# Minibinder variants against an SMI1/KNR4 family protein

The target is an SMI1/KNR4 family protein from Gammaproteobacteria.

Target sequence: MSHIPLLCVKRLLEEMETSAFNPPTDEEIDKAQQELGFAFPSEYITFLKSGYDLGDIPMEALEIANTPSHVNIYEAVENARKYFNLPTSLLPICEDNGDYYCLNQSGEVVFWSHNGATNEKWSGVSAWREEMLAEFNGE

Starting binder sequence: SRKERQERNKKEFEEFYENLGPKDQELFLYLVKKDDYKRQLYELIDSTDDPESIYNYFMMIRFISFLRNER

Predicted structure:
């Protein structure tokens, strides 16, 4: 690990403004489904309405937002399709190191890497969240 | 596992950053705190035809995301 970049990054991140948390309204969720062309499973809607609750897991959920940001779901979908050939059948819901956890059309969560599809799969958003929490909280 | 991926990312970041030229190191540190870092890096990717630079900009997106998660 480089000592200089890590110290610089910690200082810079201490100065970052934390964003206010705003769950999307039902109207925003309906519009997102139409614009993204994806029917949201109930566990994902619950996750959205919880305010993207990942507890202490160090990953960033994608957000339904009208303004540009590094977590804007509309931007993430556009970029993933353009640069990583993400199929239109997958909806990214959480970003992790430039890769994505995505919903498929059955409501399962899969992991899509910058190299394409992987074999990692979870039965739904709740199971995915539970496993991420278990891995974060350790051995 | 995600934990194993994060351990690899820490090692890969050290190698990546130390192999960047000074100008790209400066760009990386400037972008780390920017909320629009992805948009800026994708714009550079679209406007650049040098494969090494394109690779480095994609890697910056990945490692900035990693570093932001480490708080």
């Amino acid at each position: 690990m480089s000592h200089i970049p890590l110290l610089c990054v910690k200082r810079l991140l201490e100065e970052m403004e934390t964003s206010a948390f705003n769950p999307p309204t039902d109207e925003e969720i309906d519009k997102a489904q139409q614009e993204l062309g994806f029917a949201f499973p109930s566990e994902y809607i619950t996750f959205l309405k919880s305010g993207y609750d990942l507890g202490d897991i160090p990953m960033e959920a994608l957000e339904i937002a009208n303004t540009p940001s590094h977590v804007n779901i509309y931007e993430a979908v556009e970029n993933a399709r353009k640069y990583f050939n993400l199929p239109t059948s997958l909806l990214p819901i959480c970003e992790d190191n430039g890769d994505y956890y995505c919903l498929n059309q059955s409501g399962e969560v899969v992991f899509w890497s910058h190299n394409g599809a992987t074999n990692e799969k979870w039965s739904g958003v709740s199971a995915w969240r539970e496993e991420m929490l278990a891995e974060f909280n350790g051995e | 596992s995600r934990k194993e991926r994060q351990e690899r990312n820490k090692k890969e970041f050290e190698e990546f950053y130390e192999n960047l030229g000074p100008k790209d190191q400066e760009l990386f540190l400037y972008l780390v705190k920017k909320d629009d870092y992805k948009r800026q890096l994708y714009e550079l990717i679209d406007s650049t035809d040098d494969p090494e630079s394109i690779y480095n900009y994609f890697m910056m997106i990945r490692f900035i995301s990693f570093l932001r998660n480490e708080r």

All structures and outcomes here are computed predictions, and none has been measured experimentally.

## 1. Positions 9 and 33

Replacing N with Y at binder position 9 and K with Y at position 33 puts the variant far behind in the prediction. Originally, N9 grazes target N97 and K33 lies against target L12 and M16. The variant cannot be placed reliably, so neither replacement can be singled out.

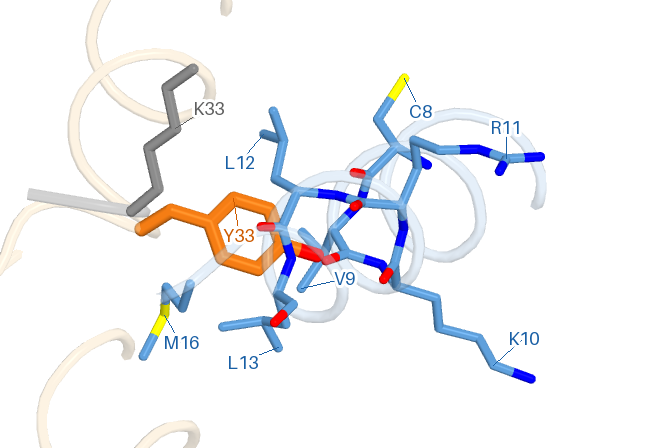
K to Y at position 33, overlaid on the parent's pose near target L12, L13 and M16, with the old side chain gray, the new one orange and target residues blue. Dashes in these pictures mark polar contacts in a single prediction; some don't hold up in repeat predictions, and the text doesn't count them.

## 2. Positions 5 and 6

With R to M at position 5 and Q to E at position 6, the variant comes out far behind, its placement uncertain. In the parent's first helix, R5 bonds to target Y101 and E120 and rests on F111, while Q6 hydrogen-bonds to target N97. Removing a positive charge and adding a negative one probably suits this acidic patch poorly.

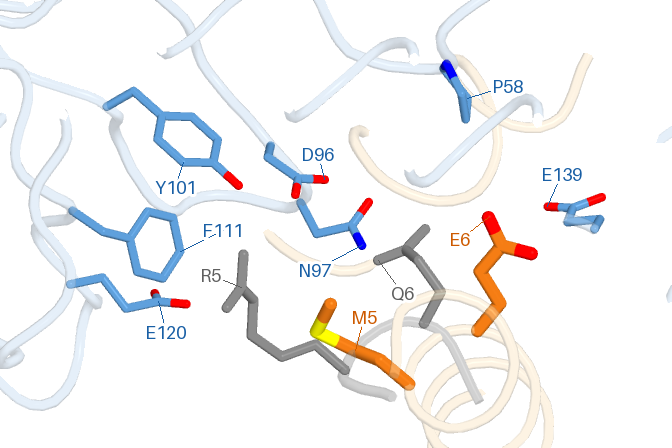
R to M at position 5 and Q to E at position 6, near target N97, Y101 and E120.

## 3. Positions 66 and 69

F to Y at position 66 and N to K at position 69, both in the fourth helix, leave the variant behind its parent. Either ring touches target N97. K69 keeps the contact with target P58, reaches M59 and adds salt bridges to E60 and E95, so the contacts do not explain the setback.

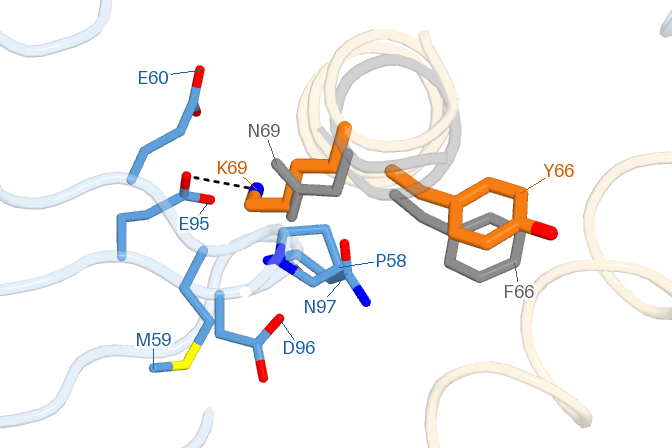
F to Y at position 66 and N to K at position 69, near target E60, E95 and N97.

## 4. Positions 17 and 58

Y to G at position 17 and F to V at position 58 come out ahead, and this variant becomes the parent. Y17 only brushes target S2, whereas G17 also approaches I4. V58 gives up most of the old ring's contact with target Y83 and F84. Binder Q25 and F28 now meet target I4, and binder F13 meets N97, suggesting that less bulk lets the target's N-terminal segment settle closer.

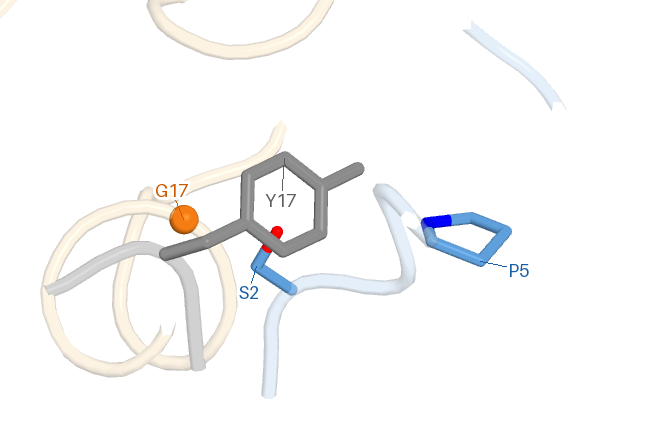
Y to G at position 17, with target S2 and P5.

## 5. Positions 17 and 70

The variant with G to P at position 17 and E to K at position 70 falls far behind. P17 contacts target I4 more fully, but K70 loosens against target P58. Binder R5 loses its salt bridge to target D96, and binder D35 a hydrogen bond to H70. Proline may distort the first helix, though the charge reversal could also matter.

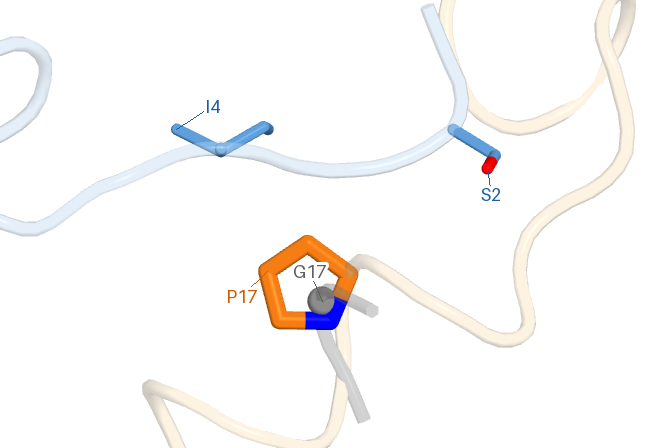
G to P at position 17, with target S2 and I4.

## 6. Positions 18, 25 and 42

E to K at position 18, Q to V at position 25 and Y to F at position 42 move the design ahead and are carried forward. Position 18 goes from skimming the target's N terminus to a backbone hydrogen bond with H3. V25 touches target H3 as well as I4, which binder F63 also reaches. F42 retains target N79, Y83 and F84, so the hydroxyl appears dispensable. A more nonpolar surface around I4 may help, but no replacement is isolated.

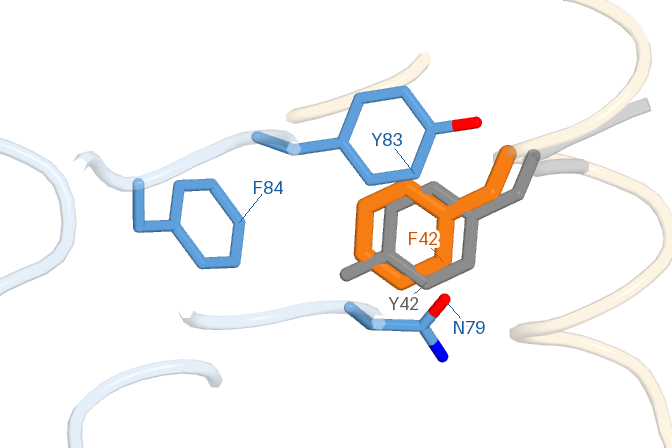
Y to F at position 42, with target N79, Y83 and F84.

## 7. Positions 44 and 66

L to A at position 44 with F to Y at position 66 comes out ahead, giving a new parent. Position 44 has no lasting target contact before or after, and position 66 stays against target N97. Binder N9 gains a hydrogen bond to N97 and binder V58 meets target F84 and H114, while the new H3 contacts fade. The benefit may be an indirect adjustment of the helices; since Y66 also appears in variant 3, it is no advantage on its own evidence.

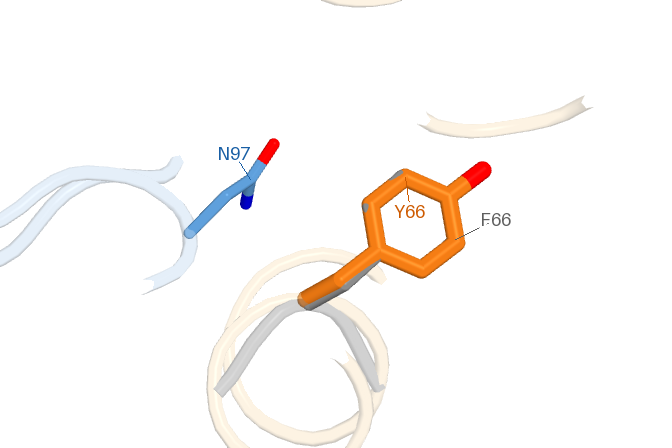
F to Y at position 66, with target N97.

## 8. Positions 21, 23 and 69

G to S at position 21, K to E at position 23 and N to K at position 69 finish level with the parent, which is retained. Position 21 stays marginal to the target's N terminus, and position 23 stays off the interface. K69 adds target M59 to the P58 and E60 contacts but forms no salt bridge.

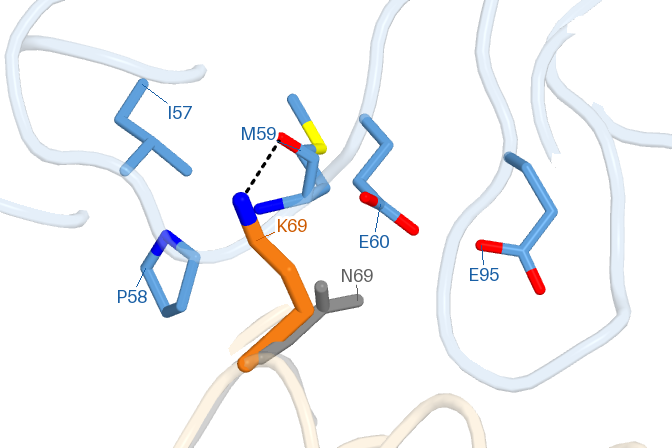
N to K at position 69, near target P58, M59 and E60.

## 9. Positions 38 and 69

The prediction is about unchanged by K to P at position 38 and N to K at position 69, so the parent stays. In the third helix, P38 still touches target H70 but lacks the lysine's hydrogen bond to that residue's backbone and its salt bridge to E95. K69 now pairs with target E60 and E95, possibly compensating.

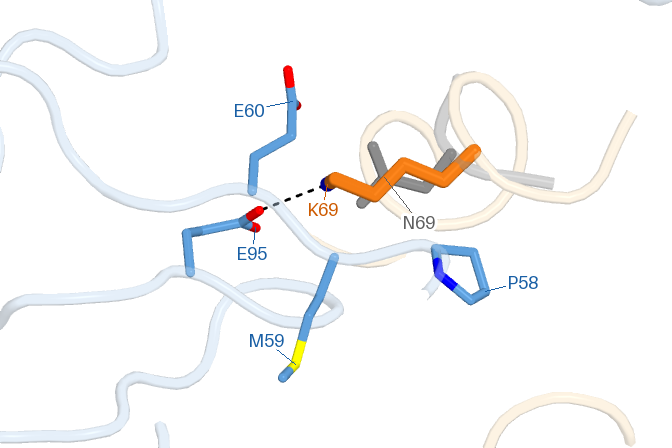
N to K at position 69, near target E60 and E95.

## 10. Positions 8 and 69

Combining R to E at position 8 with N to K at position 69 drops the variant far behind. Neither residue at position 8 holds a target contact, and K69 keeps only target P58. Binder R2 shifts from target P58 and D96 toward Y101 and F111. Because K69 is tolerated in variants 8 and 9, E8 is the likelier cause, perhaps through repulsion from the acidic surface facing the first helix.

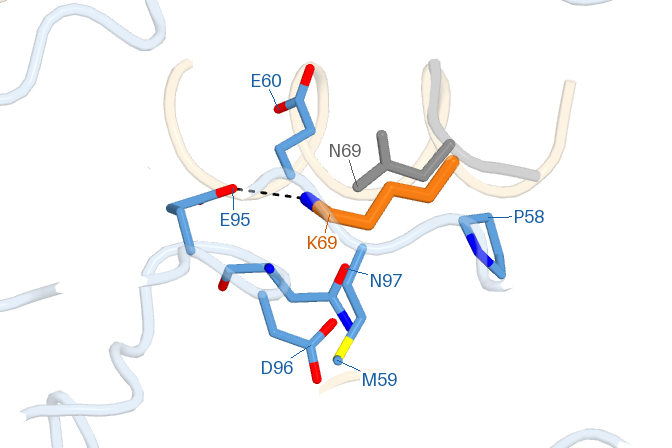
N to K at position 69, near target P58, E60 and E95.

## 11. Positions 13, 20 and 32

F to I at position 13, L to M at position 20 and V to I at position 32 come out far behind. The positions keep their respective target partners, N97, I4 and L13. However, hydrogen bonds from binder R2, N9 and G17 to target P58, N97 and I4 disappear, suggesting that side-chain shape here helps position the first helix.

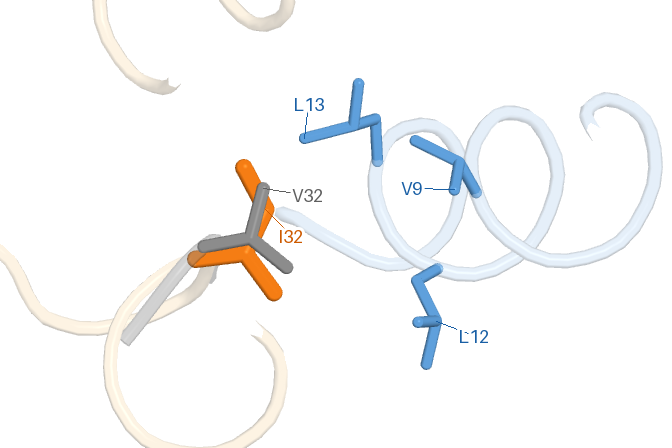
V to I at position 32, with target V9, L12 and L13.

## 12. Positions 3 and 67

After K to Q at position 3 and L to Y at position 67, the variant trails the parent. Q3 preserves the contacts with target E135, and Y67 presses against target L6, V9 and L13, which leucine only skims. The added contact does not explain the result; lost positive charge or a hydroxyl in a nonpolar patch might.

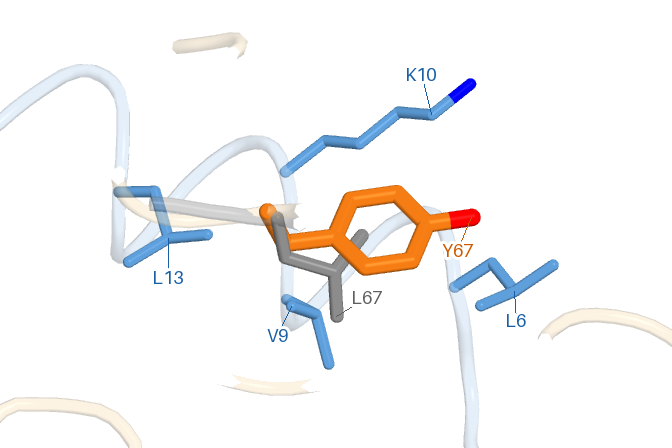
L to Y at position 67, with target L6, V9 and L13.

## 13. Positions 18 and 70

K to T at position 18 and E to F at position 70 land behind in the prediction. T18 engages target M1 and H3 more closely than the lysine engages the N terminus, and position 70 stays on target P58. Binder G17 switches its backbone bond from target I4 to H3, and V25 likewise trades I4 for H3. This slip may be costly, as may binder V58 leaving target F84.

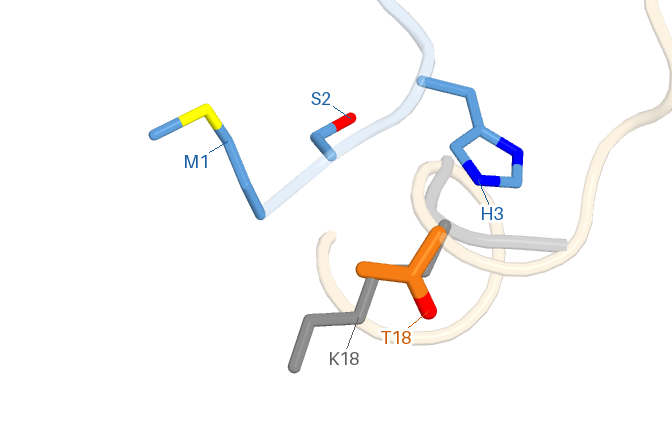
K to T at position 18, with target M1, S2 and H3.

## 14. Positions 2 and 3

The design ends far behind with R to L at position 2 and K to M at position 3. L2 remains near target M132 and E135 but cannot reproduce arginine's salt bridge to D96 or its hydrogen bond to the P58 backbone. M3 moves from target E135 to F136, and binder Q6 and N9 release target N97. Nonpolar side chains seem unable to anchor this end of the helix.

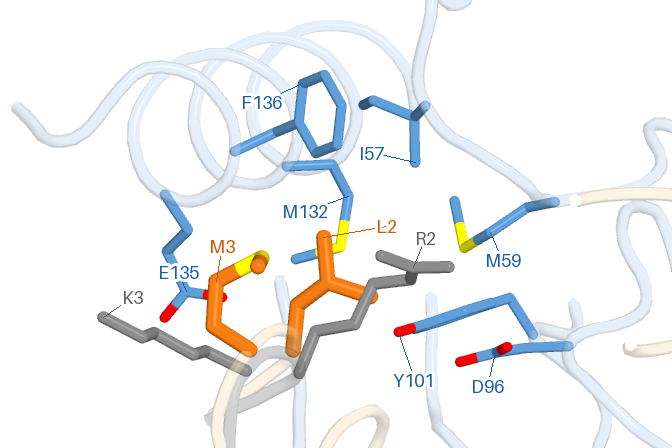
R to L at position 2 and K to M at position 3, near target D96, M132, E135 and F136.

## 15. Positions 38 and 39

K to L at position 38 and R to M at position 39 come out far behind, with no dependable binding arrangement. In the parent, K38 bonds to target H70 and E95, while R39 makes no persistent contact. Variant 9 tolerates losing K38 when K69 reaches E95, so the problem may be uncompensated loss of positive charge.

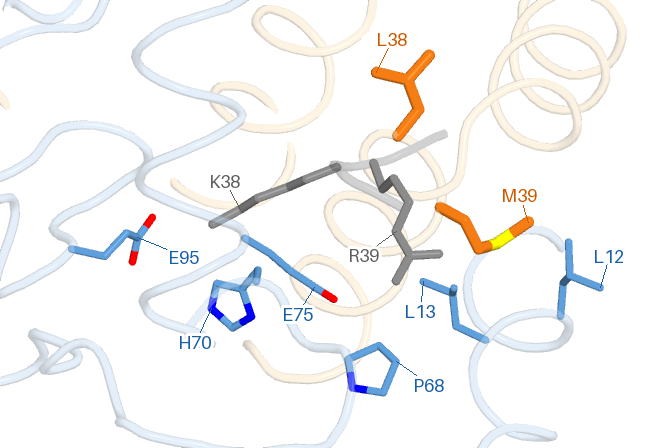
K to L at position 38 and R to M at position 39, near target H70, E75 and E95.

## 16. Positions 2, 20 and 33

R to N at position 2, L to Q at position 20 and K to Y at position 33 place the variant far behind. N2 hydrogen-bonds to target D96 and Y101 but forfeits the salt bridge and the P58 bond. Q20 keeps target I4 and adds a backbone bond to S2, while Y33 extends from target M16 to L12 and L13. These gains apparently fail to offset the losses, which include binder N9's bond to target N97.

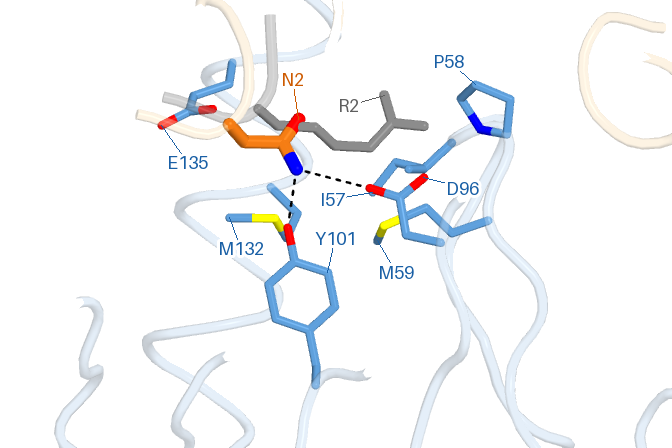
R to N at position 2, near target P58, D96 and Y101.

## 17. Positions 3, 9 and 62

K to H at position 3, N to T at position 9 and R to N at position 62 also come out far behind. H3 of the binder keeps its backbone bond to target E135, and T9 still bonds to target N97. The shorter N62 touches N97 but loses arginine's hydrogen bonds to the N97 backbone and target H114, a plausible but unisolated cause.

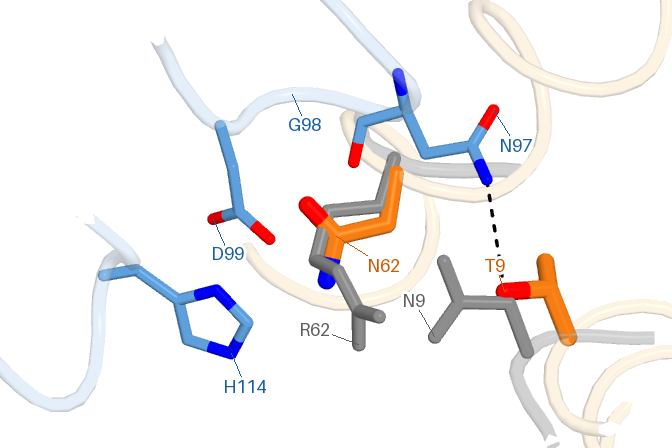
R to N at position 62 and N to T at position 9, near target N97 and H114.

## The final design and what the target favors

Variant 7 is the best overall and comes out far ahead of the start, with a confidently predicted interface. It carries G17, K18, V25, F42, A44, V58 and Y66.

Final binder sequence: SRKERQERNKKEFEEFGKNLGPKDVELFLYLVKKDDYKRQLFEAIDSTDDPESIYNYVMMIRFISYLRNER

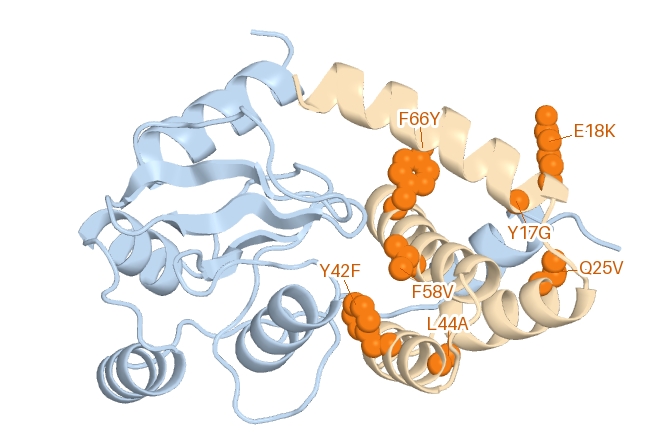
The final complex, with the target pale blue, the binder pale orange and side chains that differ from the start as orange spheres.

The predictions favor a positively charged start to the first helix, with binder R2 and R5 reaching target D96 and E120, and K3 beside E135. Target N97 is held by hydrogen bonds from binder Q6, N9, R62 and S65, flanked by the rings of F13 and Y66. Target H70 takes polar contacts from binder D35 and K38, and E95 appears to want a nearby lysine.

Around target I4, the favored arrangement is a small residue at binder position 17, surrounded by nonpolar L20, V25, F28 and F63. An aromatic ring at binder position 42 covers target Y83 and F84, with binder D46 pairing with K82, and valine suffices at position 58.

The predictions disfavor adding acidic residues near the start of the first helix, removing the arginines at positions 2, 5 and 62, and placing proline at 17 or tyrosine at 33. Each preference is inferred from replacements made in combination. Extra contacts alone, as with K69 or Y67, do not signal stronger predicted binding.